# A minibinder on the surface of a GntR-type protein

The surface this binder covers, on an HTH gntR-type domain-containing protein from Alkalihalobacillus, is a nonpolar patch bordered by acidic and basic side chains. The 66-residue minibinder lays its third helix across it. Every structure and outcome below comes from computational prediction, with no laboratory measurement.

Target: MSNQSKRFIDVIKQLNHFIMEERLTNGDKLPSERELSERLGVARSSVREALRALELLDLIETRRGEGTFFNATGSHRLVDIILMYMLKDDTAKKDLKETRRIIELDAIRLGLKNISSNLIKKLEEIYSTQINASFDKQFELDYEFHKTLVEASNNKLLINIWVSLVDFHKATIDTQKLVADPKKKLEDHRKILYLLKEQNKKEALLLIEQHLESNHF

Starting binder: MTEKERKELIKKAEEMADELEKKRGYTFDAEFFKKEIEENKNNSTYLLTIRYYLKKILREYEKRNQ

This is the structural model for those sequences.
Amino acid sequence: MSNQSKRFIDVIKQLNHFIMEERLTNGDKLPSERELSERLGVARSSVREALRALELLDLIETRRGEGTFFNATGSHRLVDIILMYMLKDDTAKKDLKETRRIIELDAIRLGLKNISSNLIKKLEEIYSTQINASFDKQFELDYEFHKTLVEASNNKLLINIWVSLVDFHKATIDTQKLVADPKKKLEDHRKILYLLKEQNKKEALLLIEQHLESNHF
Amino acid sequence: MTEKERKELIKKAEEMADELEKKRGYTFDAEFFKKEIEENKNNSTYLLTIRYYLKKILREYEKRNQ
């Protein structure tokens, strides 16, 4: 590790320590770049580099004319950065698909107790829209159906990881040129809905697993 | 991906990086992303992920500043 990289990591640690000691919470304003430089005893350029990294990770946000604010709710951008680098290697697409399947099934399993009549109604609305939708809208509606199921987990980390996995995979595919078979997807969604309405959660999960293995984006 | 499509992708990604630098100033480094793009200009998958990442950040910045 170079001296410059070690110095950068030390400044990040000092900033994190400052955040913890001041008990900053979501939306709190950070001191200016100049003030941080003075308080931490480091060069202003070093503070600037650290703040760039934190904003890249969505751990802070800059609001033009208002300053820089702490974002306690954001850390899914780290997953995005990791996936961006992993996808330099084309074999990572296979790992991404497999990881999505694992994450999605476990998120849905976790959320089975939270599947309400309102959730089922939302899934029915998405399905009804899919029946009548043009071919070019099928990817977005399929995504919304799966996202609705994953959101039942109420686990923000699982949901954020799932979103990043799907979004990055989708970004590497030209969905306008992809030939999809919406008939099979619609049949699977209909059966999943039927099983959820019947409170047959075990069979619904098995069908979801088979549905994910068959394909796609 | 055709060479024409790849060149257009590179041009778009570099424009997004410049736009983010102008909007954020000190908190974004367009030179880093342009270097990544240049060093990986034959890797279509990576270029697509860079463009997606830059587009996502740009969109989020615009929403927060409305």

Each trial mutates the reference, the best design so far.

## The aromatic face of helix 3

Tyr52Arg replaces a binder ring that hydrogen-bonds to target Asp167 and rests against Phe168 and Ala171. With this mutation, binding is likely to be poorer. No reliable placement emerges; a long, charged side chain may sit badly beside target Phe168.

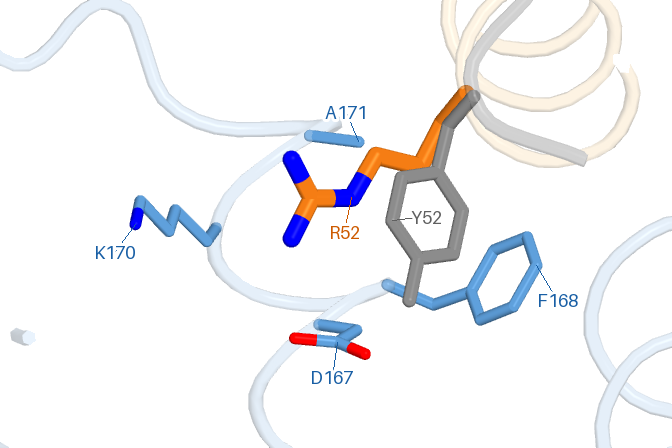
Tyr52Arg beside target Asp167, Phe168 and Ala171, with the old side chain gray, the new orange and target residues blue. In every panel, a dashed line is a polar contact in that particular model; the text goes by what most predictions agree on, which may be fewer bonds.

Tyr46Leu removes a ring lying against target Met84 and Lys88. This binder is predicted to bind worse. Its position is uncertain, but leucine plausibly lacks the breadth to cover both residues.

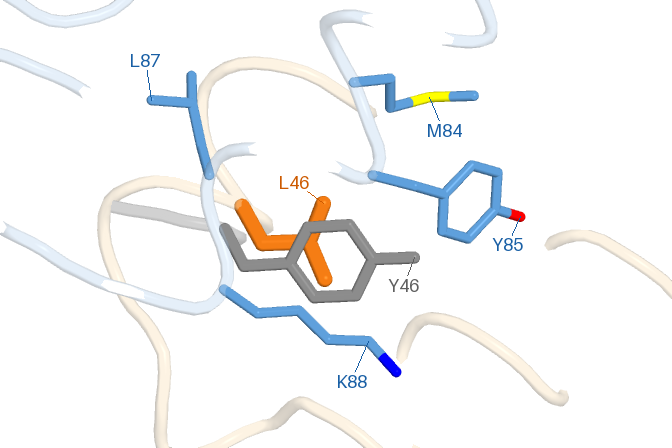
Tyr46Leu with target Met84, Tyr85, Leu87 and Lys88.

## The charged rim and the neighboring patch

Lys22Glu reverses a charge on helix 1, at a position with no lasting target contact. It greatly raises predicted affinity, and the variant becomes the reference. The backbones of binder residues 21 to 23 now hydrogen-bond to target Arg64, and binder Arg24 pairs with target Glu61. Reversing the charge may let the target's arginine approach.

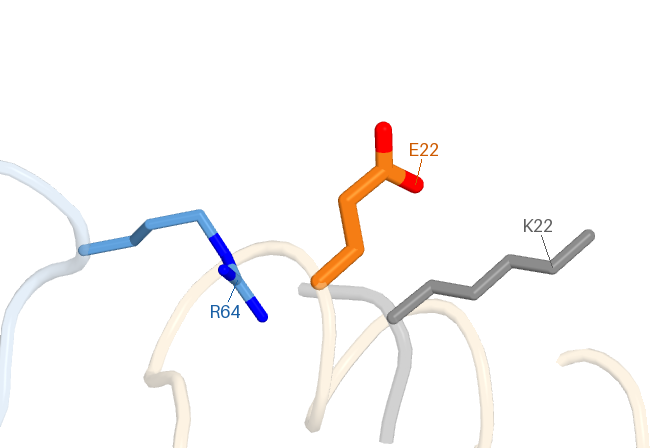
Lys22Glu beside target Arg64.

Glu21Leu/Tyr61Asn/Arg64Lys alters one of those backbone partners, a ring against target Glu61 and Arg63, and the binder's own Arg64, which pairs with target Asp58 and Glu61. The modelled interaction suffers badly. The binder cannot be placed with confidence, and no single mutation can be blamed.

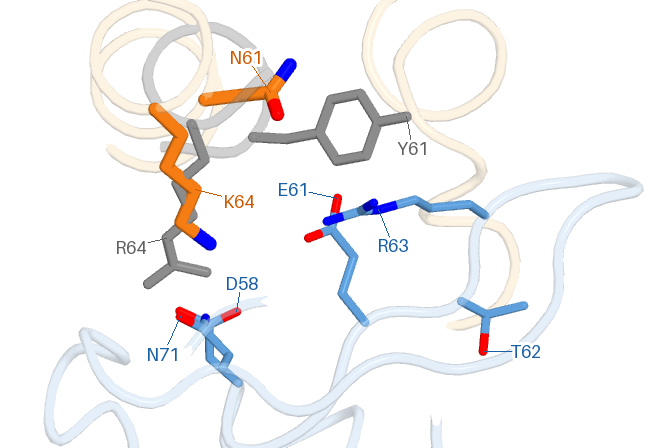
Arg64Lys and Tyr61Asn near target Asp58, Glu61 and Arg63.

Arg24Asp/Thr27Leu replaces an arginine paired with target Glu55 and Glu61 and a loop threonine hydrogen-bonded to target Glu55 and Thr62. If both are made, binding is likely to be far poorer. Asp24 turns to target Arg52, Leu27 only grazes target Leu56 and Ile81, and the bonds to target Arg64 vanish. Charge repulsion and lost hydrogen bonds could both contribute.

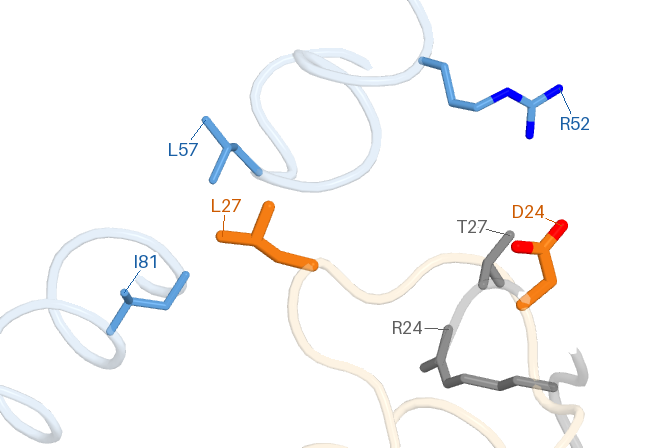
Arg24Asp/Thr27Leu near target Arg52, Leu57 and Ile81, with the old binder laid onto the new pose.

Tyr46Thr/Ile57Ala shrinks two helix 3 residues, the first touching target Met84 and Lys88, the second target Arg77. The pair is predicted to make the binder bind much worse. No dependable complex results, though lost packing is a plausible cause.

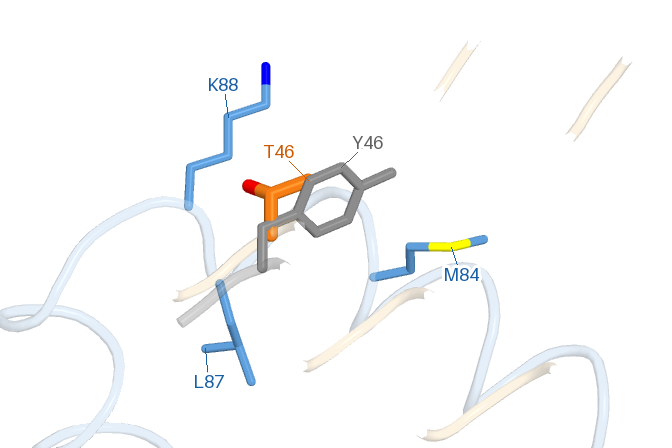
Tyr46Thr with target Met84, Leu87 and Lys88.

Glu22Tyr/Lys23Gln changes two residues whose backbones hold target Arg64. Its effect is to lower computed affinity. Tyr22 merely brushes that arginine, Gln23 disengages, and binder Glu21 loses its bond. New packing by binder Tyr26 and Phe28 apparently fails to compensate.

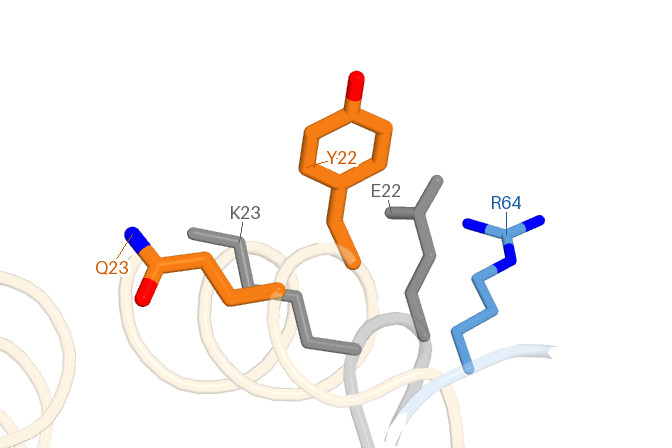
Glu22Tyr/Lys23Gln beside target Arg64.

Asn40Glu/Arg64Asn replaces a helix 2 residue skimming target Lys88 and the binder arginine bridging target Asp58 and Glu61. The predicted interaction suffers heavily. Glu40 settles against target Lys88, but Asn64 scarcely reaches target Glu61; the missing salt bridges may outweigh the added packing.

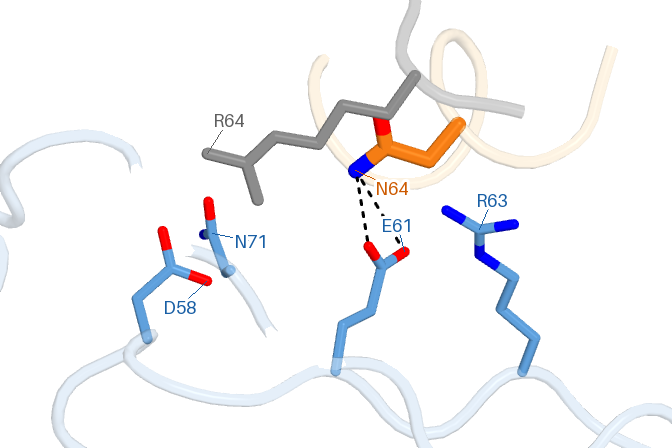
Arg64Asn near target Asp58, Glu61 and Arg63.

Lys23Gln is next tried alone, at a residue joined backbone to backbone with target Arg64. Binding is expected to be poorer. Binder residues 21 to 23 all release that arginine, suggesting that the lysine side chain helps position this stretch indirectly.

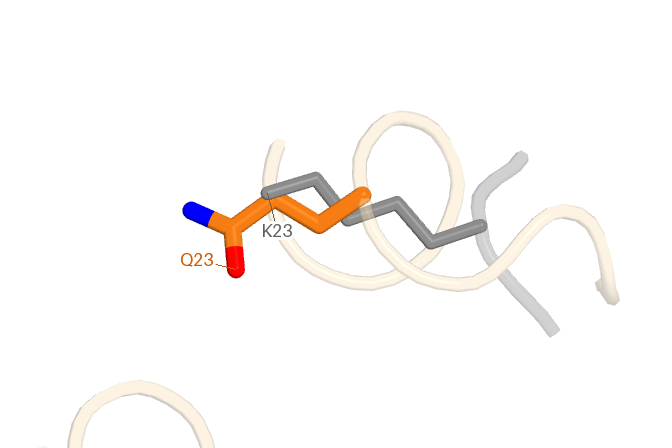
Lys23Gln, with no target residue close enough to draw.

## The central patch and its borders

Thr49Ala/Tyr52Val trims a threonine seated on target Met84, Leu87 and Phe168, and the tyrosine bonded to target Asp167. This binder is predicted to bind better and becomes the reference. Ala49 keeps the same neighbors, Val52 still meets target Asp167 and Phe168, and binder Lys56 gains a salt bridge to that aspartate. Smaller nonpolar side chains may let the helix settle differently, though neither mutation is tested alone.

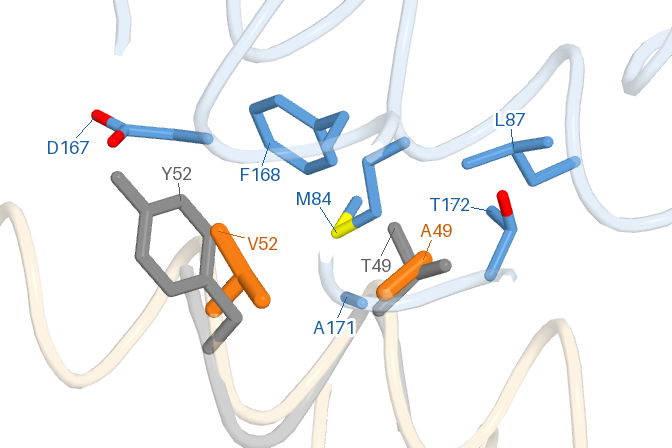
Thr49Ala/Tyr52Val with target Met84, Leu87, Asp167 and Phe168.

Phe33Glu/Tyr61His changes a helix 2 ring on target Met84 and a helix 3 ring on target Glu61 and Arg63. Together they sharply lower predicted affinity. His61 hydrogen-bonds to target Glu61, but Glu33 makes no lasting contact and binder Tyr46 leaves target Met84. Uncovering that methionine may be costly.

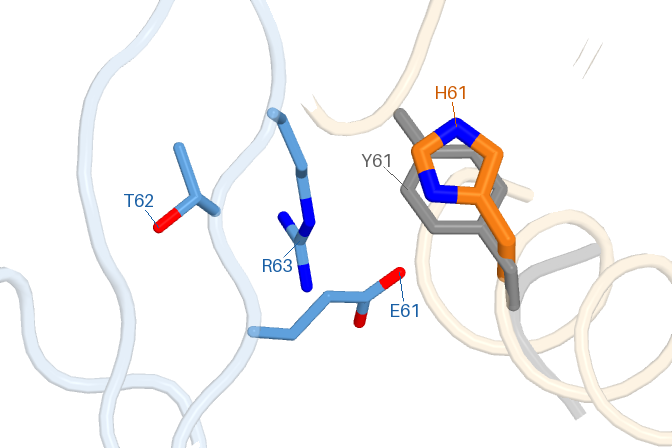
Tyr61His beside target Glu61, Thr62 and Arg63.

Arg24Lys/Phe32Ile/Phe33Tyr alters the partner of target Glu55 and Glu61, a ring grazing target Tyr85, and the ring on target Met84. The modelled interaction benefits, and all three mutations join the reference. Lys24 keeps both salt bridges without lying close to target Arg77, while Ile32 and Tyr33 make little or no contact. Reduced repulsion is one possible reason, but the effects cannot be separated.

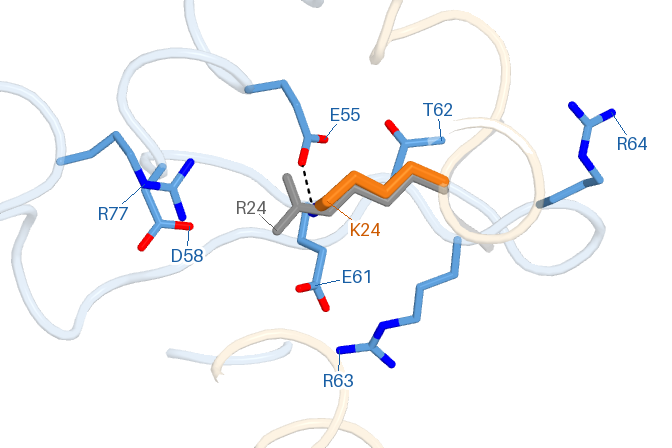
Arg24Lys among target Glu55, Glu61 and Arg77.

Gly25Gln/Asn40Asp/Ile50Met changes a loop glycine brushing target Arg64, an asparagine skimming target Lys88, and an isoleucine against target Met84. With all three, binding is likely to be far poorer. The resulting arrangement is too uncertain for contacts to explain why.

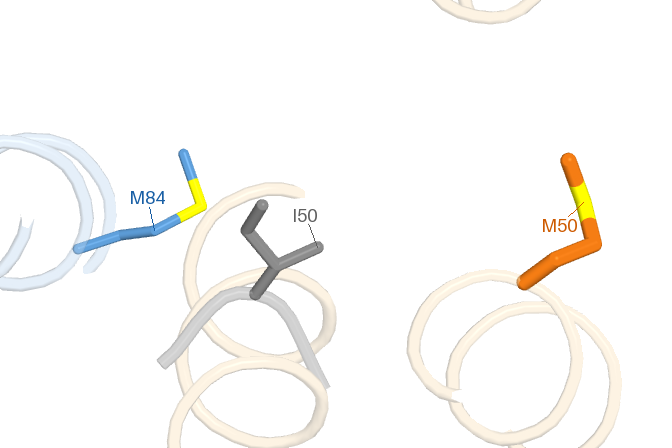
Ile50Met beside target Met84, with the variant laid onto the earlier design's pose.

Glu22Asp/Ala49Phe shortens a residue whose backbone binds target Arg64 and enlarges the alanine on target Met84, Leu87 and Phe168. This binder is expected to bind much worse. Asp22 keeps its bond, and Phe49 additionally reaches target Ala92, Leu96 and Thr172. However, binder Glu36 loses its salt bridge to target Lys88, and binder Thr45 its hydrogen bond to target Lys93. The ring may wedge the helix out of position.

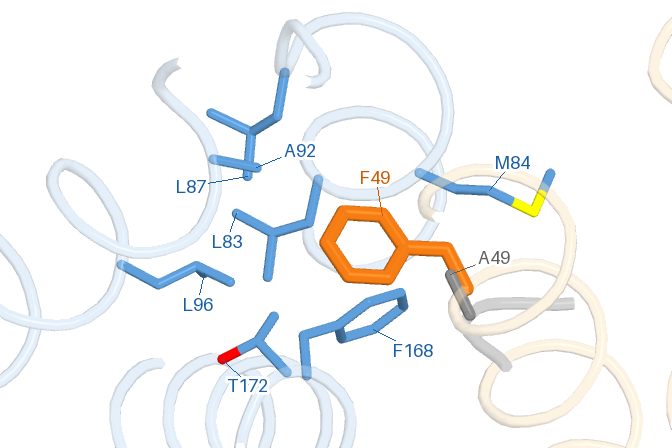
Ala49Phe among target Met84, Leu87, Leu96 and Phe168.

Ala49Phe/Tyr53Leu combines the same enlargement with replacement of a ring spanning target Arg77, Asp80, Ile81, Met84 and Phe168. It lowers predicted affinity steeply. Phe49 reaches as far as before, Leu53 misses target Arg77 and Phe168, and helix 1 rearranges its contacts. Bulk at binder position 49 is again suspect, though never isolated.

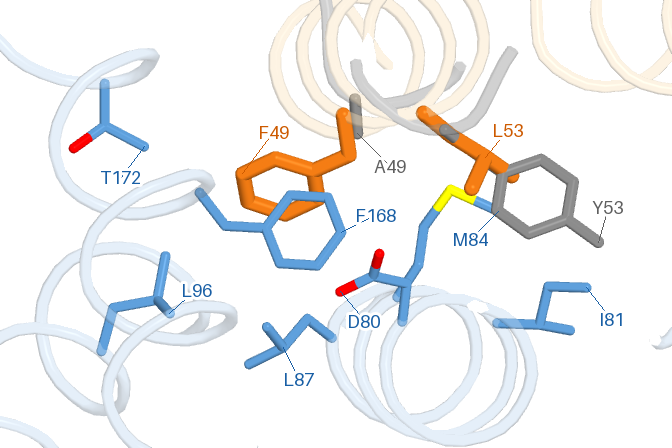
Ala49Phe/Tyr53Leu with target Asp80, Ile81, Met84 and Phe168.

Lys24Gln/Glu60Leu neutralizes the lysine paired with target Glu55 and Glu61, and a glutamate that bonds to target His76 and Arg77 while lying near target Asp58 and Asp80. The computed interaction suffers greatly. Gln24 loses steady contact, and Leu60 only skims target Asp58 and Arg77. The lost salt bridges probably outweigh any relief from repulsion.

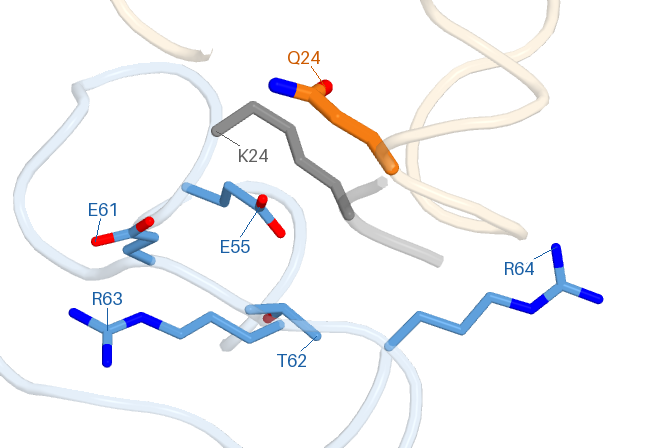
Lys24Gln near target Glu55, Glu61 and Arg64.

## The interface as a whole

The best design carries Lys22Glu/Arg24Lys/Phe32Ile/Phe33Tyr/Thr49Ala/Tyr52Val. Its interface is modelled with confidence, and it is predicted to bind far better than the starting binder.

Final binder: MTEKERKELIKKAEEMADELEEKKGYTFDAEIYKKEIEENKNNSTYLLAIRVYLKKILREYEKRNQ

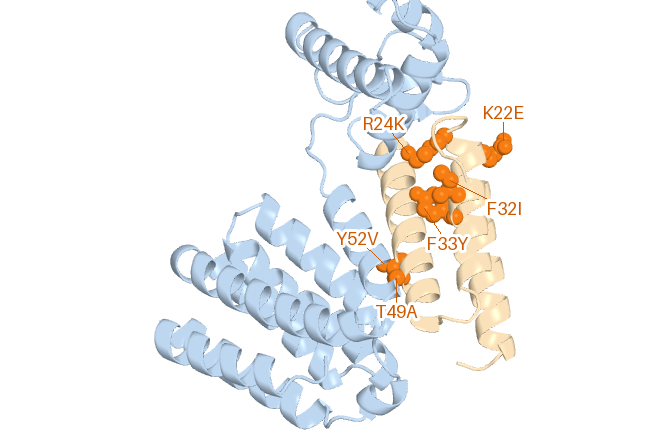
The final complex, with the target pale blue, the binder pale orange and side chains that differ from the start as orange spheres.

Over the patch around target Met84, Leu87 and Phe168, the predictions favor tyrosines at binder positions 46 and 53, small nonpolar residues at 49 and 52, and the retained Ile50. At the rim they favor complementary charges: binder Lys24 against target Glu55 and Glu61, binder Lys56 against target Asp80 and Asp167, binder Glu60 against target Arg77, and binder Arg64 against target Asp58 and Glu61. Binder Glu22 and Lys23 appear to present their backbone to target Arg64, while binder Thr27 anchors the adjoining loop with hydrogen bonds.

The predictions disfavor arginine at binder position 52, leucine at 46 and glutamine at 23. With less certainty, because the mutations come in combinations, they also argue against a bulky ring at 49, an acid at 33, and stripping the rim of its salt bridges.